Substitutions in a minibinder against a DUF1579 domain-containing protein

The starting design was an 81-residue helical minibinder, set against a DUF1579 domain-containing protein from Pseudomonadota. All structures and effects on binding described here came from computation, not experiment.

Target sequence, possibly one domain of the full protein: MGNAQNRSETVPVACPQALDVTALHLYGAWQARWDGVSEAATLTLGRSEDHPDGLRGTIRRPAGQSPAQALVAGDVDNGAFTLEESIDGRAISATWSGSFADQACGKEIRGTWTDTATRIERAFVLRKQPGWQ

Starting binder: QLLRSPADRRFVRDLLRIIAKKLRKEPRNAELAAEFDRIGDRAEGVVYSADEVEELIREAEGSLAPEDAFFAYWLLHRRTR

Predicted starting complex, target first:
Amino acid sequence: MGNAQNRSETVPVACPQALDVTALHLYGAWQARWDGVSEAATLTLGRSEDHPDGLRGTIRRPAGQSPAQALVAGDVDNGAFTLEESIDGRAISATWSGSFADQACGKEIRGTWTDTATRIERAFVLRKQPGWQ
Amino acid sequence: QLLRSPADRRFVRDLLRIIAKKLRKEPRNAELAAEFDRIGDRAEGVVYSADEVEELIREAEGSLAPEDAFFAYWLLHRRTR
């Protein structure tokens, strides 16, 4: 408890606790799944220069799914994951609100996805894809 | 929605400065970027509506990369819900 404060900031914590997850733990590719939806989507998240805890990227759904691709932006604040989708790059088409699973090293996010137009809500799970840890 | 509080007005200033920074990725946008900086320098003394700030973003949208334009809209939506 009292001796972790001298850790170098150039080496991120490999397995953060849920409340310690920051945006840098989230960069990369994620599999997105919704309750009641059989096909998964790929969410790619990257750094935002303008917002220290900010995330920017895209979501791509399999062929035949709508929307096929959307822009995303969001952030992490005190363990809360927020992400918003836009098909046209202007209006929000869907929102994601979630938290990090305990003992998952920041690699699993669960919450609620909401379609802005229809107000339909679906539970989601995001799982970070292998590649770098 | 009116962005009236001191915090709201600082948010508008900061957003306009972000837009100016992103416009400067392309040197041909230097005059437009300077315009956004000038508006930003005065922003704390002005009460903008959310619609007015959105219109300012729209004026820059065609000169910004799509992801930068969306991020500006996202910051506004986040602030105003």

The binder laid helix 4 across the target's strands and adjoining loops. Its F70, F71 and W74 rested on a surface centered on target A73, while its D68 and R78 formed salt bridges with target R56 and D75. From helix 1, binder K21 and K22 reached the acidic target loop carrying D50, and from helix 3, binder E61 paired with target R90. Each variant was made from the running best, initially this design, and compared with it. Substitutions always refer to the binder.

1. The first variant carried F70L in helix 4, where the phenylalanine had covered target L71, V72, A73, S86, G89 and I92. The complex was predicted to be more stable than the starting one, and F70L was carried forward. Leucine kept the first four contacts but no longer reached G89 or I92. Binder A69 now touched target G89, and binder R58 was no longer close to the like charge of target R90. These small adjustments may have helped, although the contacts did not clearly explain the gain.

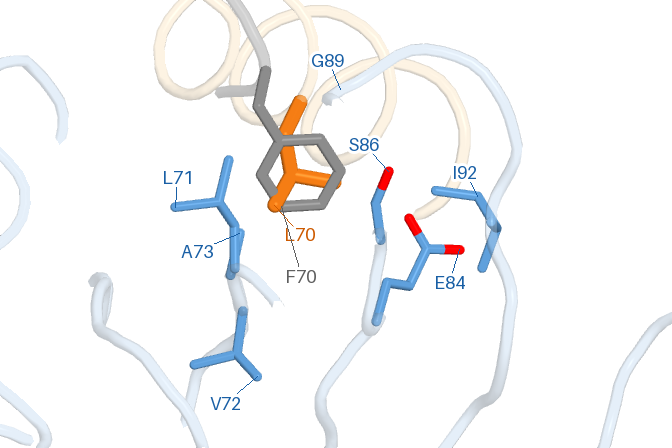
F70L, with the old side chain in gray, the new one in orange and target residues, including L71, V72, A73 and I92, in blue. Here and below, any dashes link polar atoms that lie close in one sampled model; a bond that most other predictions lack is treated as absent in the text.

2. K22N and P66H were made together. In helix 1, K22 had formed salt bridges with target E49 and D50, and in helix 4, P66 had rested against target D88. Predicted binding worsened greatly, and both were dropped. The variant could not be placed reliably on the target. Asparagine lacks lysine's charge and reach, and replacing proline can alter the local backbone, but the loss could not be assigned to either change alone.

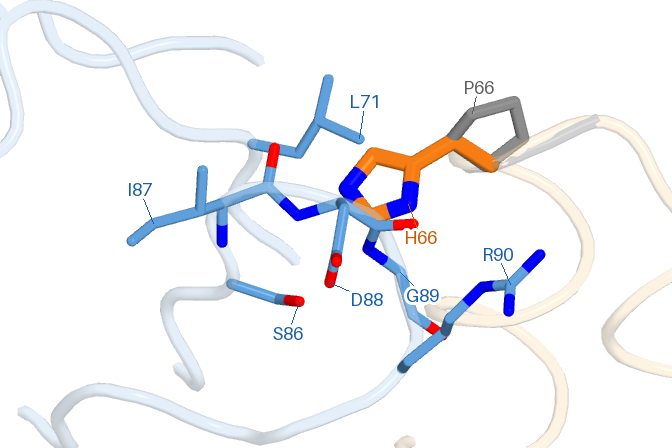
P66H beside target I87, D88 and G89, with the variant laid onto the earlier design's pose.

3. R78H replaced a helix 4 arginine that made a salt bridge with target D75 and a hydrogen bond to target H51. The substitution was expected to make a looser binder and was not kept. Histidine only grazed D75. Being shorter and mostly uncharged at neutral pH, it was probably a poor partner for the carboxylate.

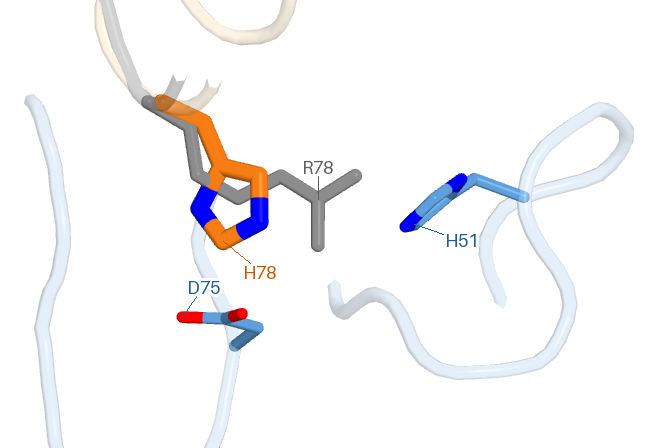
R78H with target H51 and D75.

4. K22Y exchanged the lysine that paired with target E49 and D50 for an aromatic residue. In the model it enhanced affinity, and it joined F70L in the running best. Tyrosine lay against target D50 and hydrogen-bonded to both D50 and R56. Binder D68 also gained a salt bridge with target R56, and binder F71 gained contacts with target S48 and R56. A neutral ring with a hydroxyl may suit this spot because it can engage an acidic and a basic neighbor at once.

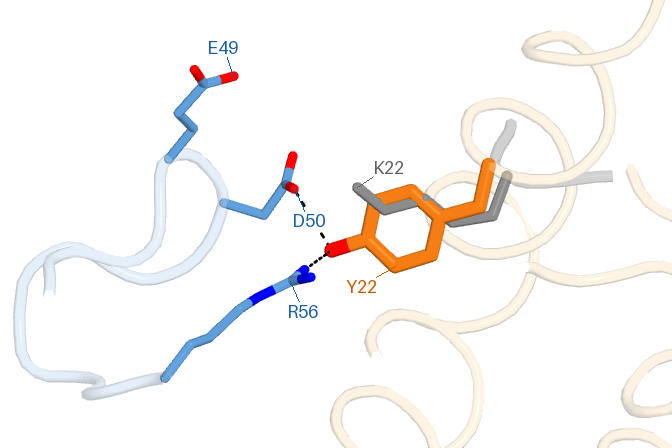
K22Y with target E49, D50 and R56.

5. Y22K was combined with L75V. The tyrosine had linked target D50 and R56, and L75 in helix 4 had leaned on target H51. The computed verdict was reduced binding, so neither was retained. Lysine recovered its salt bridges with target E49 and D50, but the contacts that binder D68 and F71 had gained in variant 4 disappeared, and the shorter valine scarcely reached target H51. Undoing K22Y could have been enough to cause the decline, so the effect of L75V remained unknown.

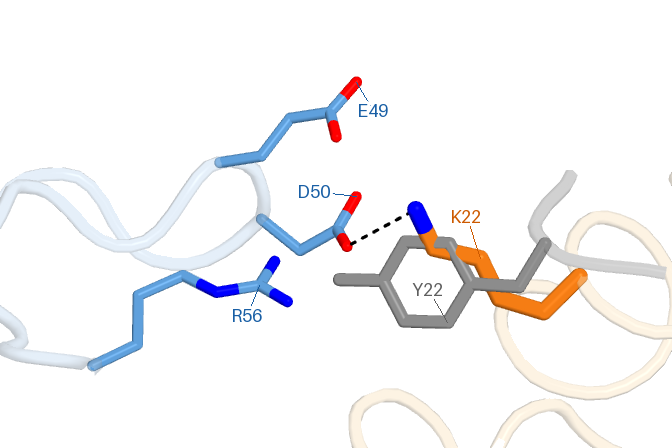
Y22K with target E49, D50 and R56.

6. H77Q altered a helix 4 histidine that lay against target E84 and hydrogen-bonded to it. The modelled complex appeared less stable than the running best, and histidine stayed. Glutamine made only glancing contact with E84, and new backbone hydrogen bonds from binder E67 and L70 to target R56 and G89 did not compensate. A flexible amide perhaps fitted this surface less well than a flat ring.

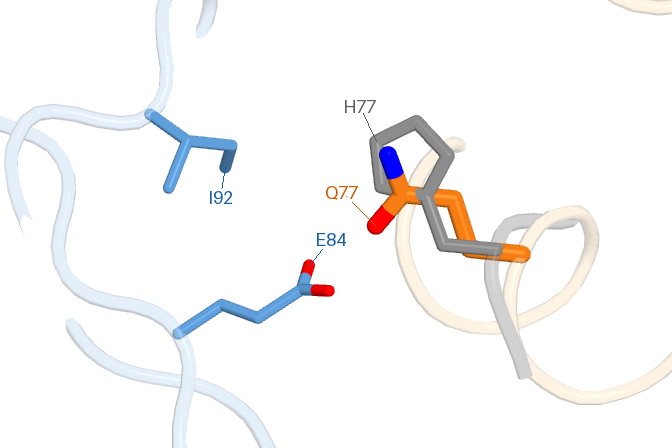
H77Q with target E84 and I92.

7. H77Y put a larger ring in place of the same histidine, the partner of target E84. Binding was predicted to worsen sharply, and the variant was set aside. No dependable binding arrangement emerged, so there were no new contacts to interpret. The extra bulk may have been hard to accommodate in this particular design.

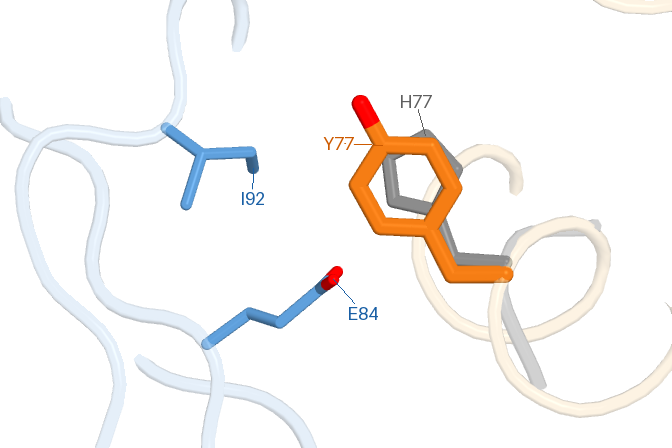
H77Y near target E84 and I92, with the variant superposed on the earlier design's pose.

8. H77E introduced an acid where histidine had hydrogen-bonded to target E84. It was expected to make a far looser binder and was discarded. Again the binder's position on the target was uncertain. Repulsion between the new carboxylate and that of E84 was a plausible cause.

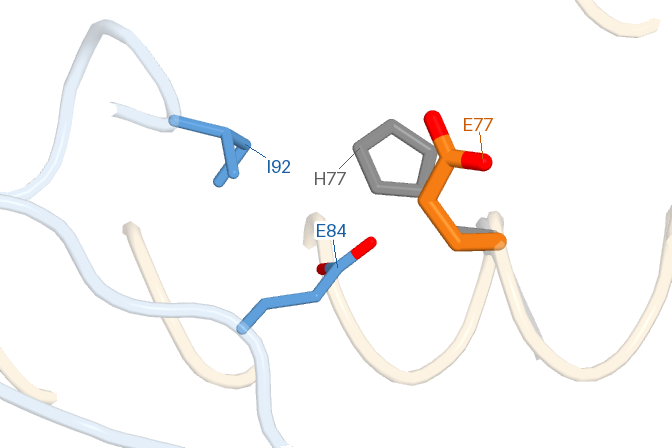
H77E near target E84 and I92, shown in the earlier design's pose.

9. K21Q removed the charge from a helix 1 residue that formed a salt bridge with target D50. Computed affinity diminished greatly, and lysine was retained. Glutamine still hydrogen-bonded to D50, which suggested that a polar contact was not enough and that this acidic loop favored a positive charge at position 21.

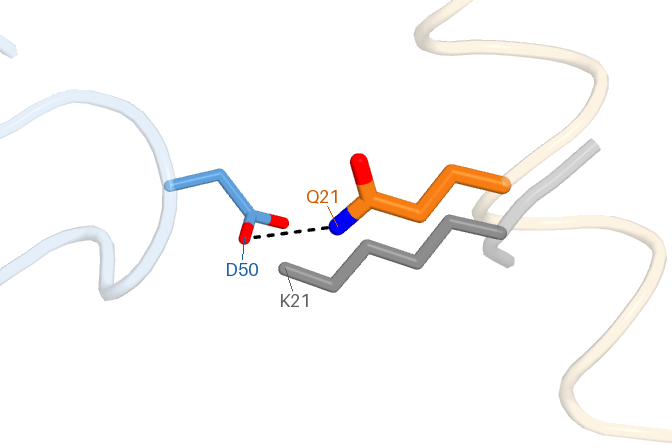
K21Q with target D50.

10. R78F replaced the arginine paired with target D75 by a hydrophobic ring. The predicted verdict was much reduced binding, and the running best was unchanged. Phenylalanine lay against target H51 and D75 but could form no salt bridge, and binder Y22 lost its hydrogen bond to target R56. Taken with R78H, this pointed to a need for a long, positive side chain opposite D75.

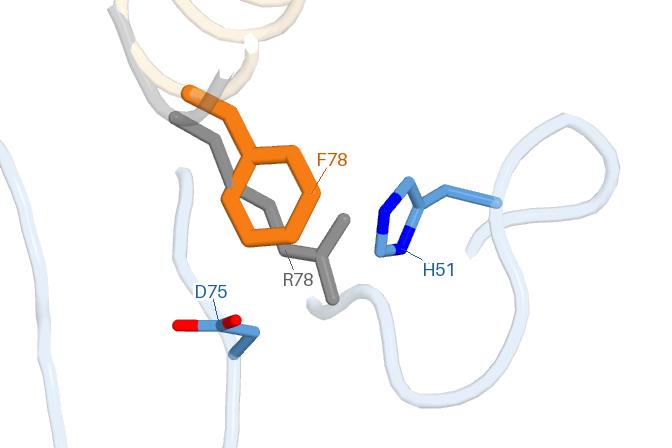
R78F with target H51 and D75.

11. Y22F removed only the hydroxyl from the tyrosine that hydrogen-bonded to target D50 and R56. The complex was computed to be less stable, so tyrosine stayed. Phenylalanine still rested on D50 but made neither hydrogen bond. Part of tyrosine's advantage therefore probably came from its hydroxyl.

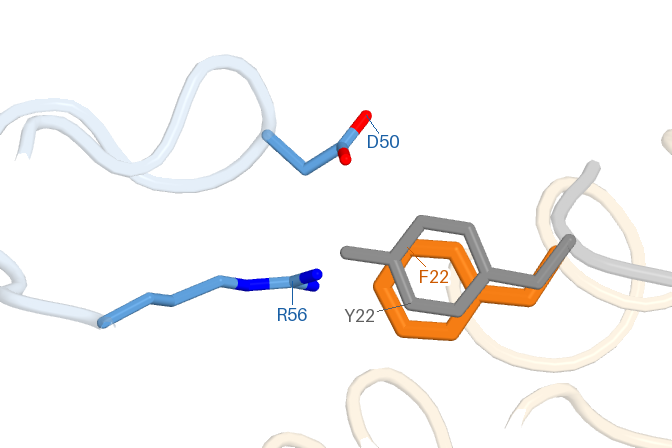
Y22F with target D50 and R56.

12. W74R changed the helix 4 tryptophan that spread over target H51, G54, A73, G74, D75 and E84. Modelled binding worsened greatly, and the substitution was rejected. The variant found no well-defined position on the target. Although arginine might have paired with the nearby acids, the small alanine and glycines leave a shallow surface that a broad, rigid ring probably covers much better.

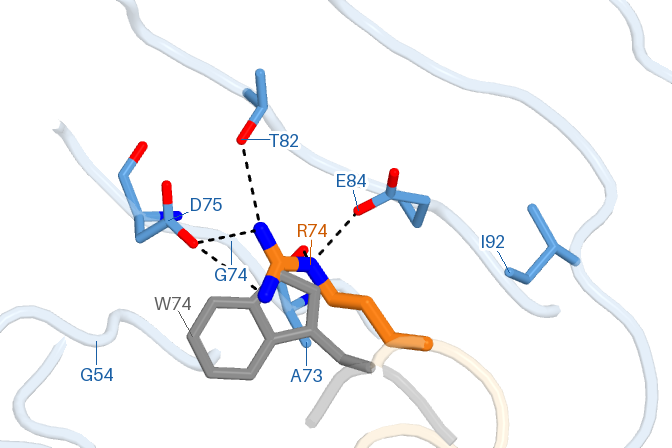
W74R with target residues including A73, G74, D75 and E84.

13. E59R was combined with L70F, a return to the original residue. E59 in helix 3 had no lasting contact with the target, while L70 touched target L71, V72, A73 and S86. The pair was predicted to make a tighter binder, and both were carried forward. Phenylalanine again extended to target G89 and I92, and binder F71 gained contact with target A73, although binder Y22 lost its hydrogen bond to target R56. R59 stayed clear of the target. Because the opposite exchange at position 70 had been favored in variant 1, phenylalanine could not be called generally superior. Its value may have depended on Y22 or R59, or the added positive charge may have helped indirectly near this acidic site.

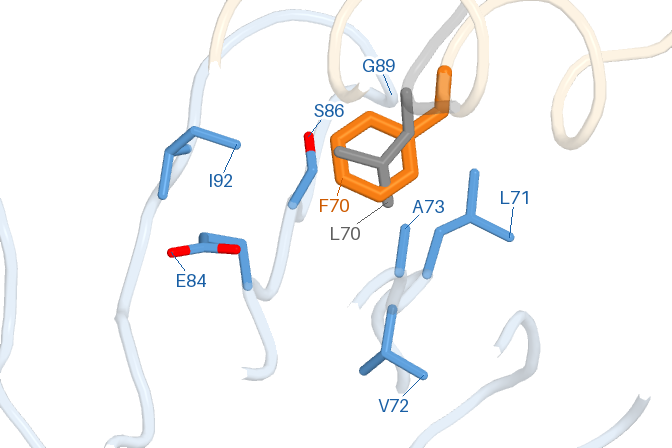
L70F with target residues including L71, V72, A73, G89 and I92.

14. H77Y was tried in the new running best, where histidine lay against target E84 and I92. It left predicted affinity about intact and was not adopted. Tyrosine touched the same two residues. The contrast with variant 7 suggested that tolerance at position 77 depended on the rest of the binder, which now carried F70 and R59, though the contacts did not show why.

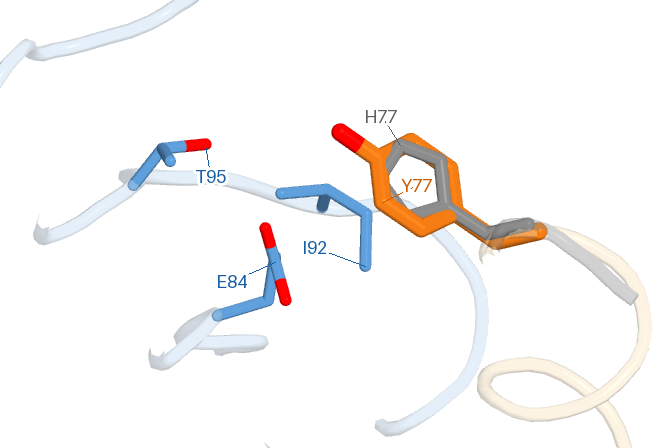
H77Y with target E84, I92 and T95.

15. V47I and F71H came together. V47 sat in a loop with no persistent target contact, whereas F71 in helix 4 touched target S48, H51, R56 and A73. The computed verdict was essentially unchanged binding, and neither was kept. I47 remained away from the interface. Binder H71 stayed against target R56 and hydrogen-bonded to target S48, perhaps offsetting its lost contacts with target H51 and A73. Elsewhere, binder L75 gained contact with target D50, while binder Y22 no longer lay against it.

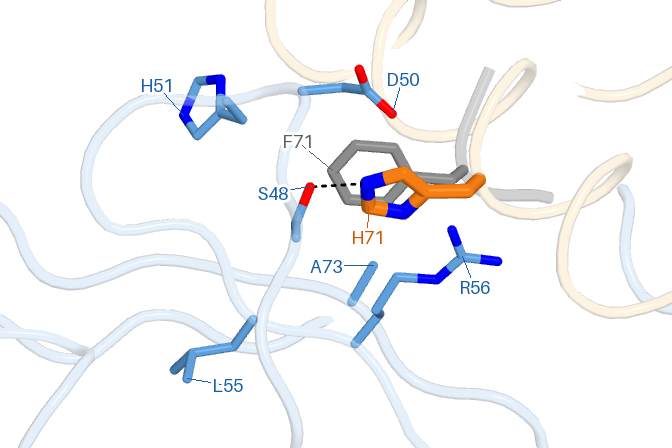
F71H with target residues including S48, H51, R56 and A73.

16. L64I was paired with P66R. The loop residue L64 had no regular contact with the target, and P66 only brushed target L71. The modelled complex appeared about as stable as the running best, which was retained. I64 made no steady contact either, while R66 lay along target L71 and hydrogen-bonded to the backbone of target I87. These gains may have been balanced by the loss of binder W74's hydrogen bond to the target A73 backbone and binder R78's salt bridge with target D77.

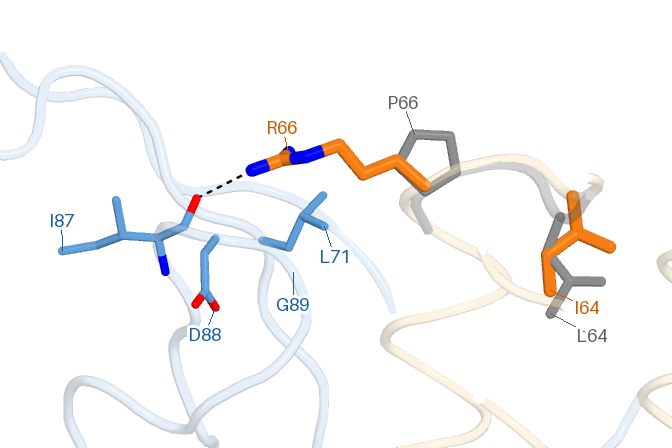
P66R and L64I with target L71, I87, D88 and G89.

The best design overall was variant 13, which differed from the start only by K22Y and E59R. It was predicted to bind far better than the starting design, and its interface was modelled with confidence.

Final binder: QLLRSPADRRFVRDLLRIIAKYLRKEPRNAELAAEFDRIGDRAEGVVYSADEVEELIRRAEGSLAPEDAFFAYWLLHRRTR

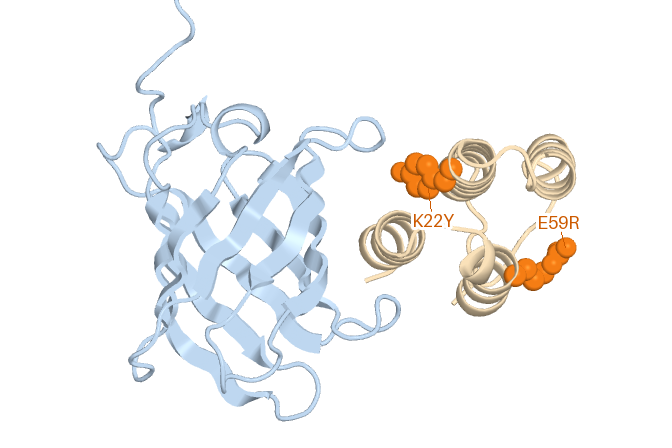
The whole final complex, with the target in pale blue, the binder in pale orange and the side chains that differ from the start as orange spheres.

For this target, the predictions favored a hydrophobic helix face laid over the strands around target A73. Binder position 74 was best served by tryptophan, covering target A73 and G74 and hydrogen-bonding to target E84. Position 70 suited a large hydrophobic residue against target L71 to A73, with the choice of leucine or phenylalanine apparently depending on context. Position 71 held a ring against target R56, either phenylalanine or, in one paired variant, histidine.

Around this core, the predictions favored specific polar partners: lysine at binder position 21 and tyrosine with its hydroxyl at 22, both facing target D50, and arginine at 78 facing target D75 and D77. Histidine was the dependable choice at 77, beside target E84, where tyrosine was tolerated in only one of two backgrounds. The salt bridges from binder E61 and D68 to target R90 and R56 were present in the final model but were never tested directly, and the contribution of binder R59 was never isolated. The changes to avoid, by these predictions, were removing the positive charge at 21 or 78, placing glutamine or especially glutamate at 77, and trading the tryptophan at 74 for arginine.